# Antibody Fv variants against a bacterial Band 7 domain-containing protein

The starting design is an antibody Fv that sits across helices and adjoining loops of its target, a bacterial Band 7 domain-containing protein.

Starting design: VH: EVQLVESGGGLIQPGGSLRLSCAASGLLLEDNDMSWVRQAPGKGLEWVSVILLASLTAYADSVKGRFTISRDNSKNTLYLQMNSLRAEDTAVYYCARDEFGDYSWGQGTLVTVSS VL: DIQMTQSPSSLSASVGDRVTITCQASQDIRSKLNWYQQKPGKAPKLLIYDASTLQTGVPSRFSGSGSGTDFTFTISSLQPEDIATYYCQQDSNVRWTFGQGTRLEIK

Target: MRIRNFESAKIKVNDNQGNPIEIATIVVWSVSDTAEAVFEVDDYESYVTIQSESALRIMASSFPYDPSDDAEAEVALRSHPVEIGERLKHEVQERLGKAGITVQEARISHLAYAPEQEAPEQEAPKQEAPK

Predicted starting complex, target first:
């Protein structure tokens, strides 16, 4: 069993308030000897990539970026990195566990607001001139 | 709405070959892990094979070396190539989506292996 | 493989009765256990996943509980349309295994 690191690309998602953000993750993982004997094709890195990015999107969209954006929120992406990391680890582990992959650690490696793109302006054209 | 439709079942002699198809609509196979499960007449359910994203595949011991799972994302279709068929392979074959909390199943296709 | 032992193999009860079916895994599967209903000539229908979570559209008379190795499925008040065979299934890994089934009949 060998421990590996996955570092995601930065992805753009909306937080739970609709704010566009950029986010990336680091996932530390390993494959059990049993799983290696069961599978016919050994491209675990692609599977980890796909499932970790999916988990990151779901987790990120479940919370506000900033605690001030939702007065009822107990957890925010920016202010609760330990709890966000544990929730991400759980979500990634749920996706990968069936393939015999153990998630040792998951954490946010990048978090920032994306350039402003309000939902009602989705059809805003590729215009260089300001509106 | 997800729909899975199996086809390609029929009567075949022992030692023969058959390819099952599972056409999907309402989901993209390239985004989903997919399994085949079979049920012999009057018996319980038996997992046969899975294809995960990134083309990781696994098989039940009873079919390993004889069956091959694959998918064609351009046709949104899952396949099960069955070779060296035996009488004990007689069953209704279901395709199923392996999705957290949403295990959609097709209605199945009957494979009968008999002289 | 993880062996799933389901009990009882068959069961007869009256409309309105509380029905309980149990399932035991040969090793710890945490909460990765699903319950299916299958009527003759039909595909299995998922009722409960993750041990206790009801699938969308499933009546609230169905429930599940347990974790680790011992799991319970309950119909709180049996209805005539609940005649079926019920299966437990573990999905803690890709090699799904199923209980042998419980055939439920109305007296």

Numbering is sequential along each chain rather than by an antibody scheme. All structures and changes in binding described here are predictions, not measurements.

Target Lys98 forms salt bridges with heavy-chain Asp33 and Asp98, and a backbone hydrogen bond with light-chain Val94. Heavy-chain Leu52, Leu53 and Leu56, in CDR-H2, cover a hydrophobic patch made of target Phe39, Tyr47 and Ile50. Heavy-chain Phe100 rests against target Glu94 and Arg95, while light-chain Arg30 and Lys32 pair with the same glutamate. Each variant is compared with the baseline, the best design so far.

1. Heavy-chain Gly101Lys is expected to enhance affinity and becomes the baseline. Neither residue makes a lasting target contact from this CDR-H3 position, and light-chain Arg30 loses its salt bridge to target Glu94, so the contacts do not explain the gain. Replacing glycine may restrict the loop's flexibility, or the positive charge may suit the acidic target surface nearby.

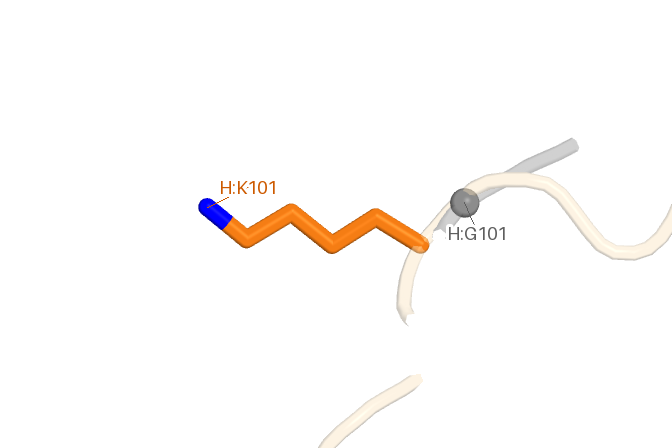
Heavy-chain Gly101Lys, with the old residue in gray and the new in orange; target residues, blue in other close-ups, are too distant to draw. Only one of the repeated predictions is pictured each time, with dashes for its possible hydrogen bonds; the discussion ignores those that don't recur across predictions.

2. Heavy-chain Ala54Pro + heavy-chain Phe100Tyr + light-chain Val94Phe is expected to enhance affinity, and all three edits are carried forward. In CDR-H2, Pro54 keeps contact with target Ser46 and trades target Tyr47 for Ile50. In CDR-H3, Tyr100 lies against target Glu94 as the phenylalanine did. In CDR-L3, Phe94 retains the valine's contacts with target Phe39 and Lys98 and also reaches Ala99. Fuller nonpolar packing may be the benefit, but this variant cannot assign it to any one edit.

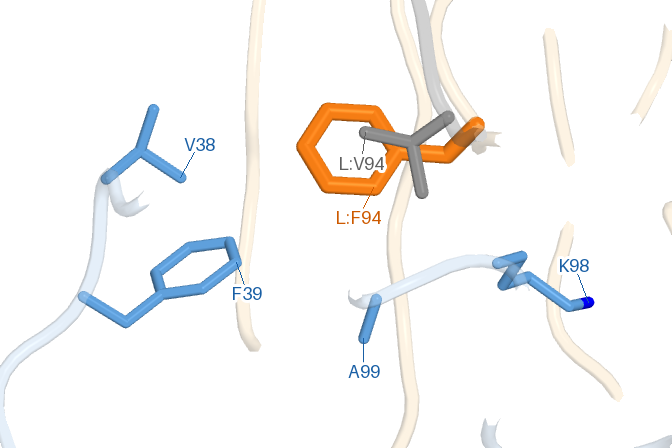
Light-chain Val94Phe beside target Val38, Phe39, Lys98 and Ala99.

3. Heavy-chain Asp33Glu is expected to reduce affinity sharply. In the baseline, this CDR-H1 aspartate hydrogen-bonds to target Tyr47 and Gln51, pairs with Lys98 and presses against Tyr47. Glutamate keeps the polar bonds but loses the packing. Heavy-chain Glu99 and Tyr100 also lose their contacts with target Arg95 and Glu94, respectively, suggesting that the extra methylene is accommodated at a cost to neighboring interactions.

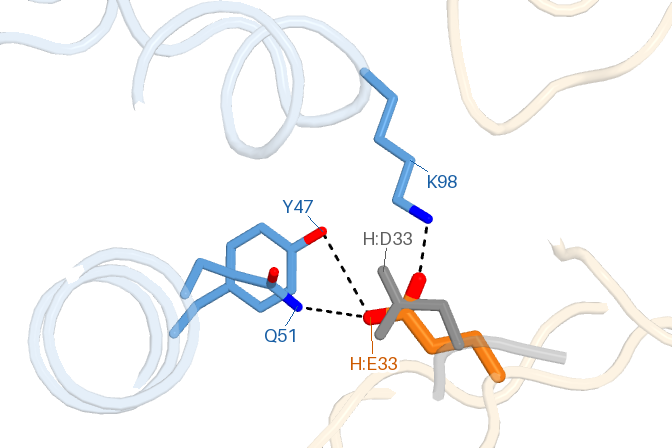
Heavy-chain Asp33Glu with target Tyr47, Gln51 and Lys98.

4. With heavy-chain Leu52Pro + heavy-chain Asp98Ile + light-chain Lys32Gly, a large reduction in affinity is expected. The variant cannot be placed reliably on the target, so its contacts are unknown. The edits remove a CDR-H2 leucine that covers target Phe39 and Tyr47, a CDR-H3 acid paired with target Lys98, and a CDR-L1 lysine paired with target Glu94. Any of these losses could contribute.

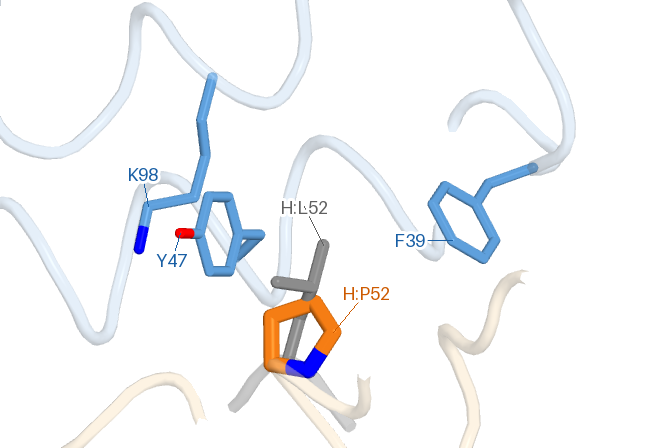
Heavy-chain Leu52Pro, overlaid on the baseline pose, with target Phe39, Tyr47 and Lys98.

5. Heavy-chain Asp98Lys is expected to reduce affinity greatly. The aspartate holds target Lys98 through a salt bridge, packing and a hydrogen bond involving the backbone, whereas the variant has no dependable bound arrangement. The likely cause is that the target lysine now faces another positive charge where it had an acidic partner.

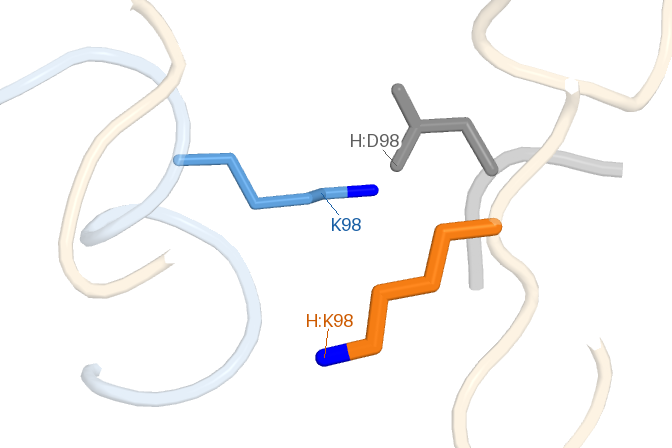
Heavy-chain Asp98Lys and target Lys98.

6. Heavy-chain Leu52Met + Leu53Met + Tyr100Pro is expected to reduce affinity by a wide margin. In CDR-H2, Met52 keeps target Phe39 but leaves Tyr47 for Lys98 and Ala99, and Met53 only grazes the area around target Ile50. Heavy-chain Pro100 gives up the tyrosine's contact with target Glu94. Heavy-chain Asp33 and Glu99 lose interactions too, and new packing elsewhere in CDR-H2 apparently fails to compensate. The share of each edit is unclear.

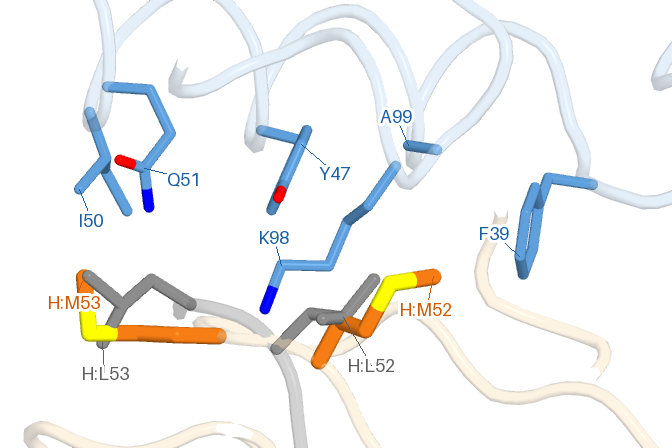
Heavy-chain Leu52Met + Leu53Met among target Phe39, Tyr47, Ile50, Gln51, Lys98 and Ala99.

7. For heavy-chain Glu99Ile, the expectation is reduced affinity. The CDR-H3 glutamate forms a salt bridge with target Arg95, while isoleucine merely brushes target Lys98. A branched aliphatic side chain seems to offer little in return for the lost charge pair.

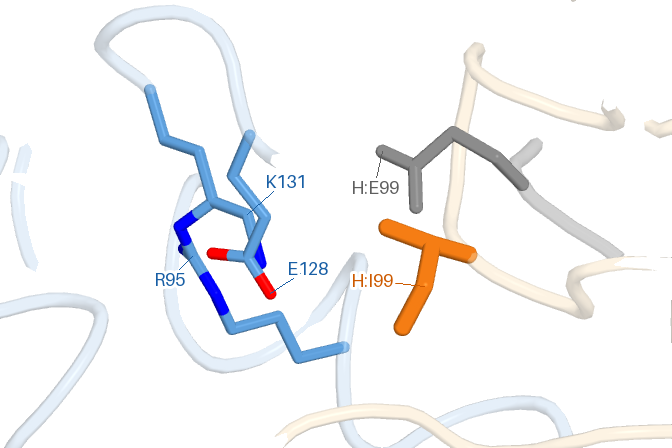
Heavy-chain Glu99Ile with target Arg95, Glu128 and Lys131.

8. Heavy-chain Leu53Val is expected to reduce affinity substantially. Leucine sits against target Ile50, and valine touches both Ile50 and Tyr47, so local packing alone does not account for the drop. Heavy-chain Asp33 does lose its hydrogen bond to target Gln51, which may mean that the shorter, beta-branched residue changes how the loops meet this helix.

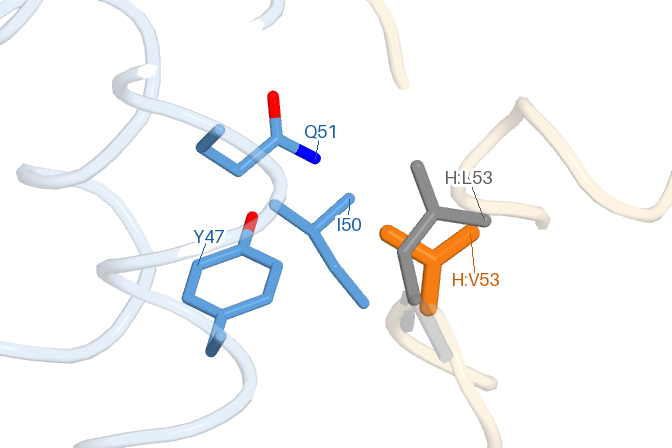
Heavy-chain Leu53Val beside target Tyr47, Ile50 and Gln51.

9. Heavy-chain Leu52Val + heavy-chain Thr57Ile + light-chain Phe94Tyr is expected to reduce affinity severely. In CDR-H2, Val52 keeps target Tyr47 but no longer reaches Phe39, and position 57 only skims target Phe39 with either side chain. Light-chain Tyr94 adds packing and a hydrogen bond to target Tyr47, but the Fv shifts, and heavy-chain Asp33 loses its hold on target Tyr47 and Gln51. The new hydroxyl may compete with that aspartate, although the edits are not tested separately.

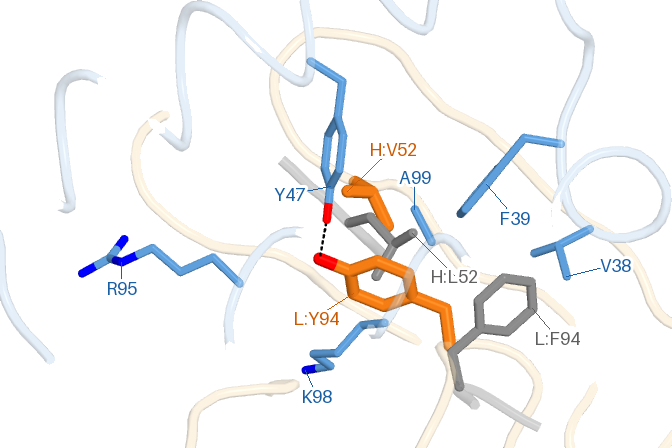
Light-chain Phe94Tyr + heavy-chain Leu52Val with target Phe39, Tyr47, Lys98 and their neighbors.

10. Heavy-chain Glu99Tyr is expected to enhance affinity and joins the baseline. The salt bridge to target Arg95 gives way to packing against that arginine and a hydrogen bond to target Glu91. Heavy-chain Tyr100 also gains a hydrogen bond to that glutamate, and heavy-chain Leu53 regains contact with target Tyr47. Taken with variant 7, this suggests that the position needs to engage the helix but need not be charged. Tyrosine offers a flat ring and a hydroxyl, both of which isoleucine lacks.

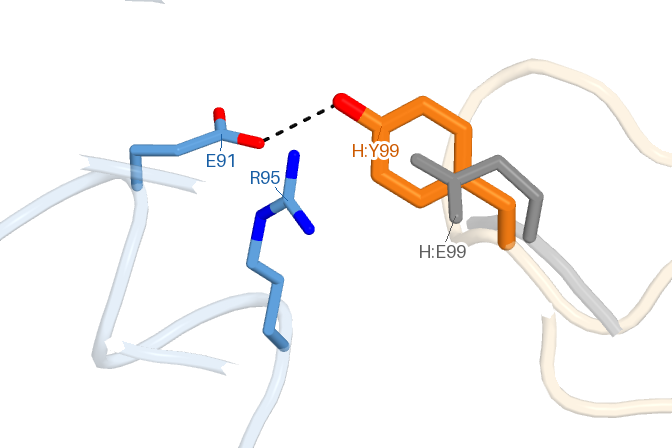
Heavy-chain Glu99Tyr with target Glu91 and Arg95.

11. From heavy-chain Leu53Phe, a steep reduction in affinity is expected. The leucine fits against target Tyr47 and Ile50, while the phenylalanine variant yields no trustworthy placement. The ring may be too bulky. Since the smaller valine also fares badly, shape appears to matter here beyond hydrophobicity.

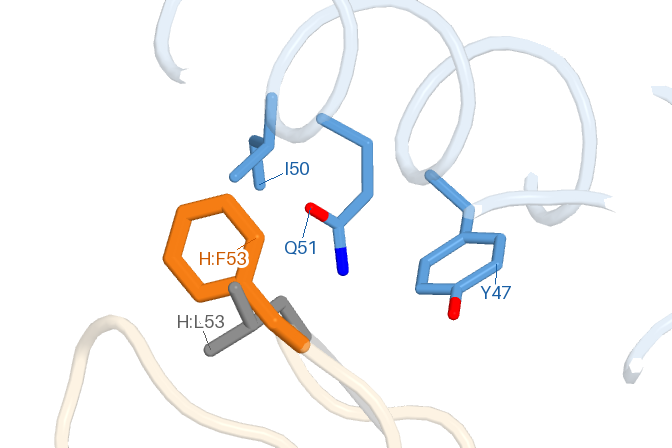
Heavy-chain Leu53Phe, overlaid on the baseline pose, with target Tyr47, Ile50 and Gln51.

12. Heavy-chain Tyr100Arg is expected to reduce affinity. Arginine stays against target Glu94 and adds a salt bridge to it, but the tyrosine's hydrogen bond to target Glu91 is gone. A charge pair made by a flexible side chain that is costly to desolvate may be worth less here than the ring and its hydroxyl.

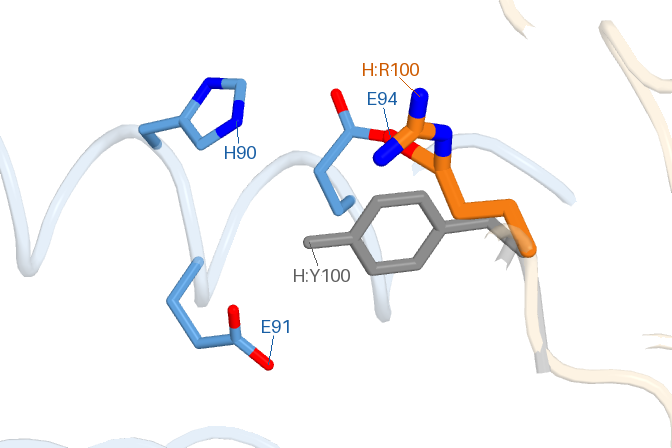
Heavy-chain Tyr100Arg with target His90, Glu91 and Glu94.

13. Heavy-chain Asp33Ser is expected to reduce affinity greatly. The aspartate ties together target Tyr47, Gln51 and Lys98, and with serine the position of the Fv becomes uncertain. Serine has no charge for the salt bridge and is probably too short to maintain the hydrogen-bond network.

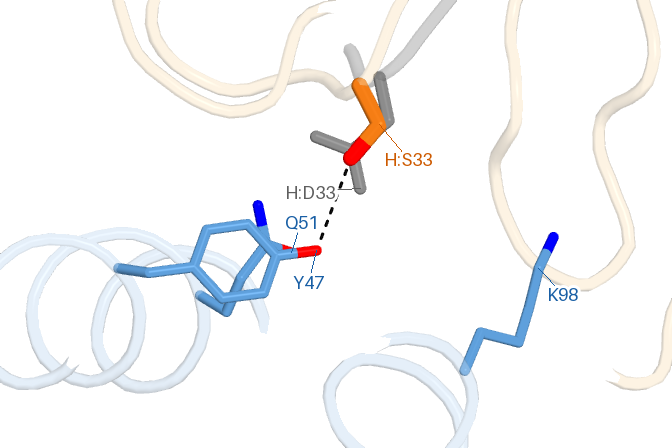
Heavy-chain Asp33Ser with target Tyr47, Gln51 and Lys98.

14. With light-chain Asp91Ala, enhanced affinity is expected, and the edit is kept. This CDR-L3 position has no persistent target contact before or after. The only gain is a contact between heavy-chain Pro54 and target Ser46, also seen in variant 2, and it explains little. Removing a carboxylate may help indirectly, through loop conformation or electrostatics.

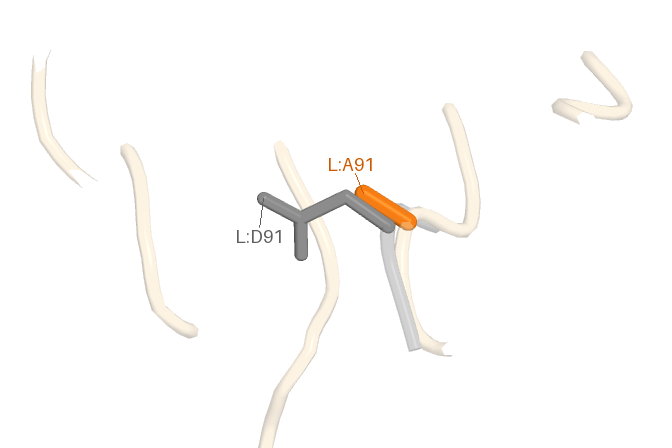
Light-chain Asp91Ala, with no target residue near enough to draw.

15. Heavy-chain Asp33Glu, now made on the updated baseline, is expected to reduce affinity. Glutamate preserves the aspartate's contacts with target Tyr47, Gln51 and Lys98, this time including the packing, but heavy-chain Pro54 comes away from target Ser46. The penalty is milder than in variant 3, yet both results suggest that the shorter acid fits better.

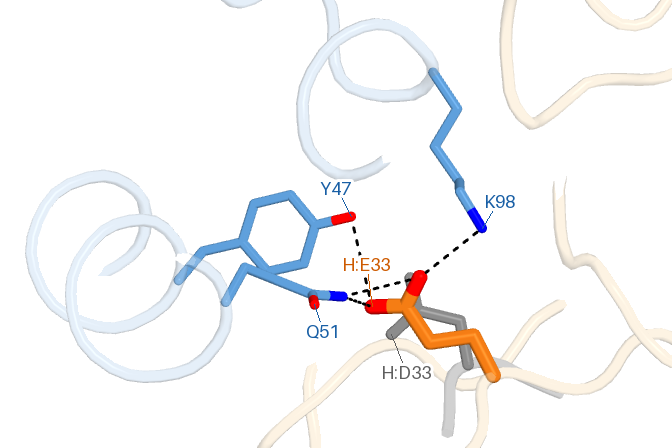
Heavy-chain Asp33Glu on the updated baseline, with target Tyr47, Gln51 and Lys98.

16. Light-chain Phe94Val, a return to the starting residue, is expected to reduce affinity. Valine keeps target Phe39 and Lys98, including the backbone hydrogen bond, but loses Ala99. The Fv shifts, and heavy-chain Tyr99 loses its hydrogen bond to target Glu91. This isolates one edit from variant 2 and supports a contribution from the phenylalanine, perhaps through steadying the whole pose.

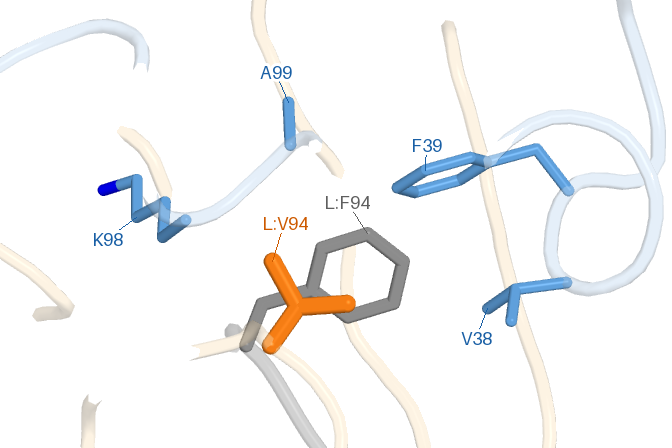
Light-chain Phe94Val beside target Val38, Phe39, Lys98 and Ala99.

17. Light-chain Phe94Pro is expected to reduce affinity sharply. The Fv moves, and proline retains only packing against target Lys98, losing Phe39, Ala99 and the backbone hydrogen bond. Proline has no amide hydrogen to donate and constrains the loop, which plausibly explains why it costs more than valine.

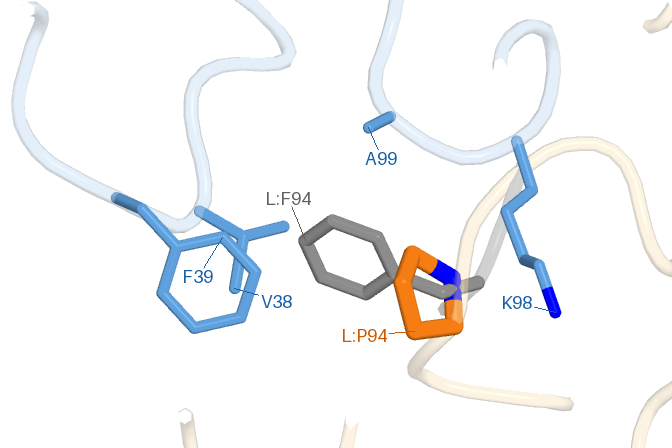
Light-chain Phe94Pro beside target Val38, Phe39, Lys98 and Ala99.

The best design overall is variant 14, which carries heavy-chain Ala54Pro + Glu99Tyr + Phe100Tyr + Gly101Lys and light-chain Asp91Ala + Val94Phe. Together these edits are expected to enhance affinity greatly over the start, and the interface is modelled with confidence.

Final design: VH: EVQLVESGGGLIQPGGSLRLSCAASGLLLEDNDMSWVRQAPGKGLEWVSVILLPSLTAYADSVKGRFTISRDNSKNTLYLQMNSLRAEDTAVYYCARDYYKDYSWGQGTLVTVSS VL: DIQMTQSPSSLSASVGDRVTITCQASQDIRSKLNWYQQKPGKAPKLLIYDASTLQTGVPSRFSGSGSGTDFTFTISSLQPEDIATYYCQQASNFRWTFGQGTRLEIK

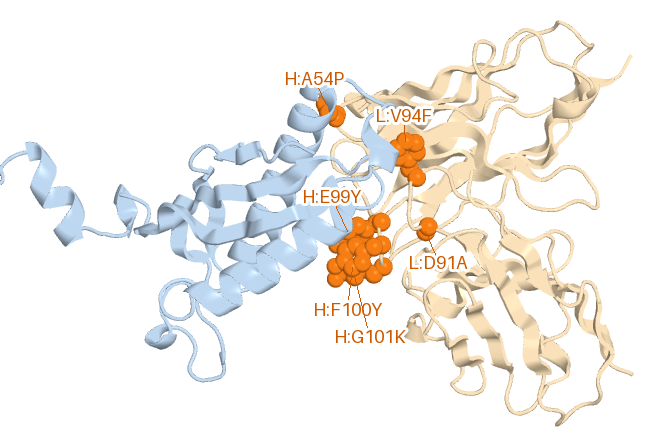
The final complex, with the target in pale blue, the Fv in pale orange and side chains that differ from the start as orange spheres.

The predictions favor a binder built around target Lys98 and Tyr47. Aspartates at heavy-chain 33 and 98 pair with the lysine, and the former also hydrogen-bonds to target Tyr47 and Gln51. Leucines at heavy-chain 52, 53 and 56, alongside Pro54, cover target Phe39, Tyr47 and Ile50, although only position 53 is tested alone. Tyrosines at heavy-chain 99 and 100 suit the helix bearing target Glu91, Glu94 and Arg95 better than the charged residues tried there, while light-chain Lys32 supplies a salt bridge to target Glu94. Light-chain 94 does best with phenylalanine, which combines broad nonpolar contact with a backbone free to hydrogen-bond. Heavy-chain Lys101 and light-chain Ala91 are favored without steady target contact.

The predictions argue against lengthening or removing the acid at heavy-chain 33, reversing the charge at heavy-chain 98, and replacing heavy-chain Leu53 with a smaller or an aromatic side chain. They also disfavor isoleucine at heavy-chain 99 and, more strongly, proline at light-chain 94.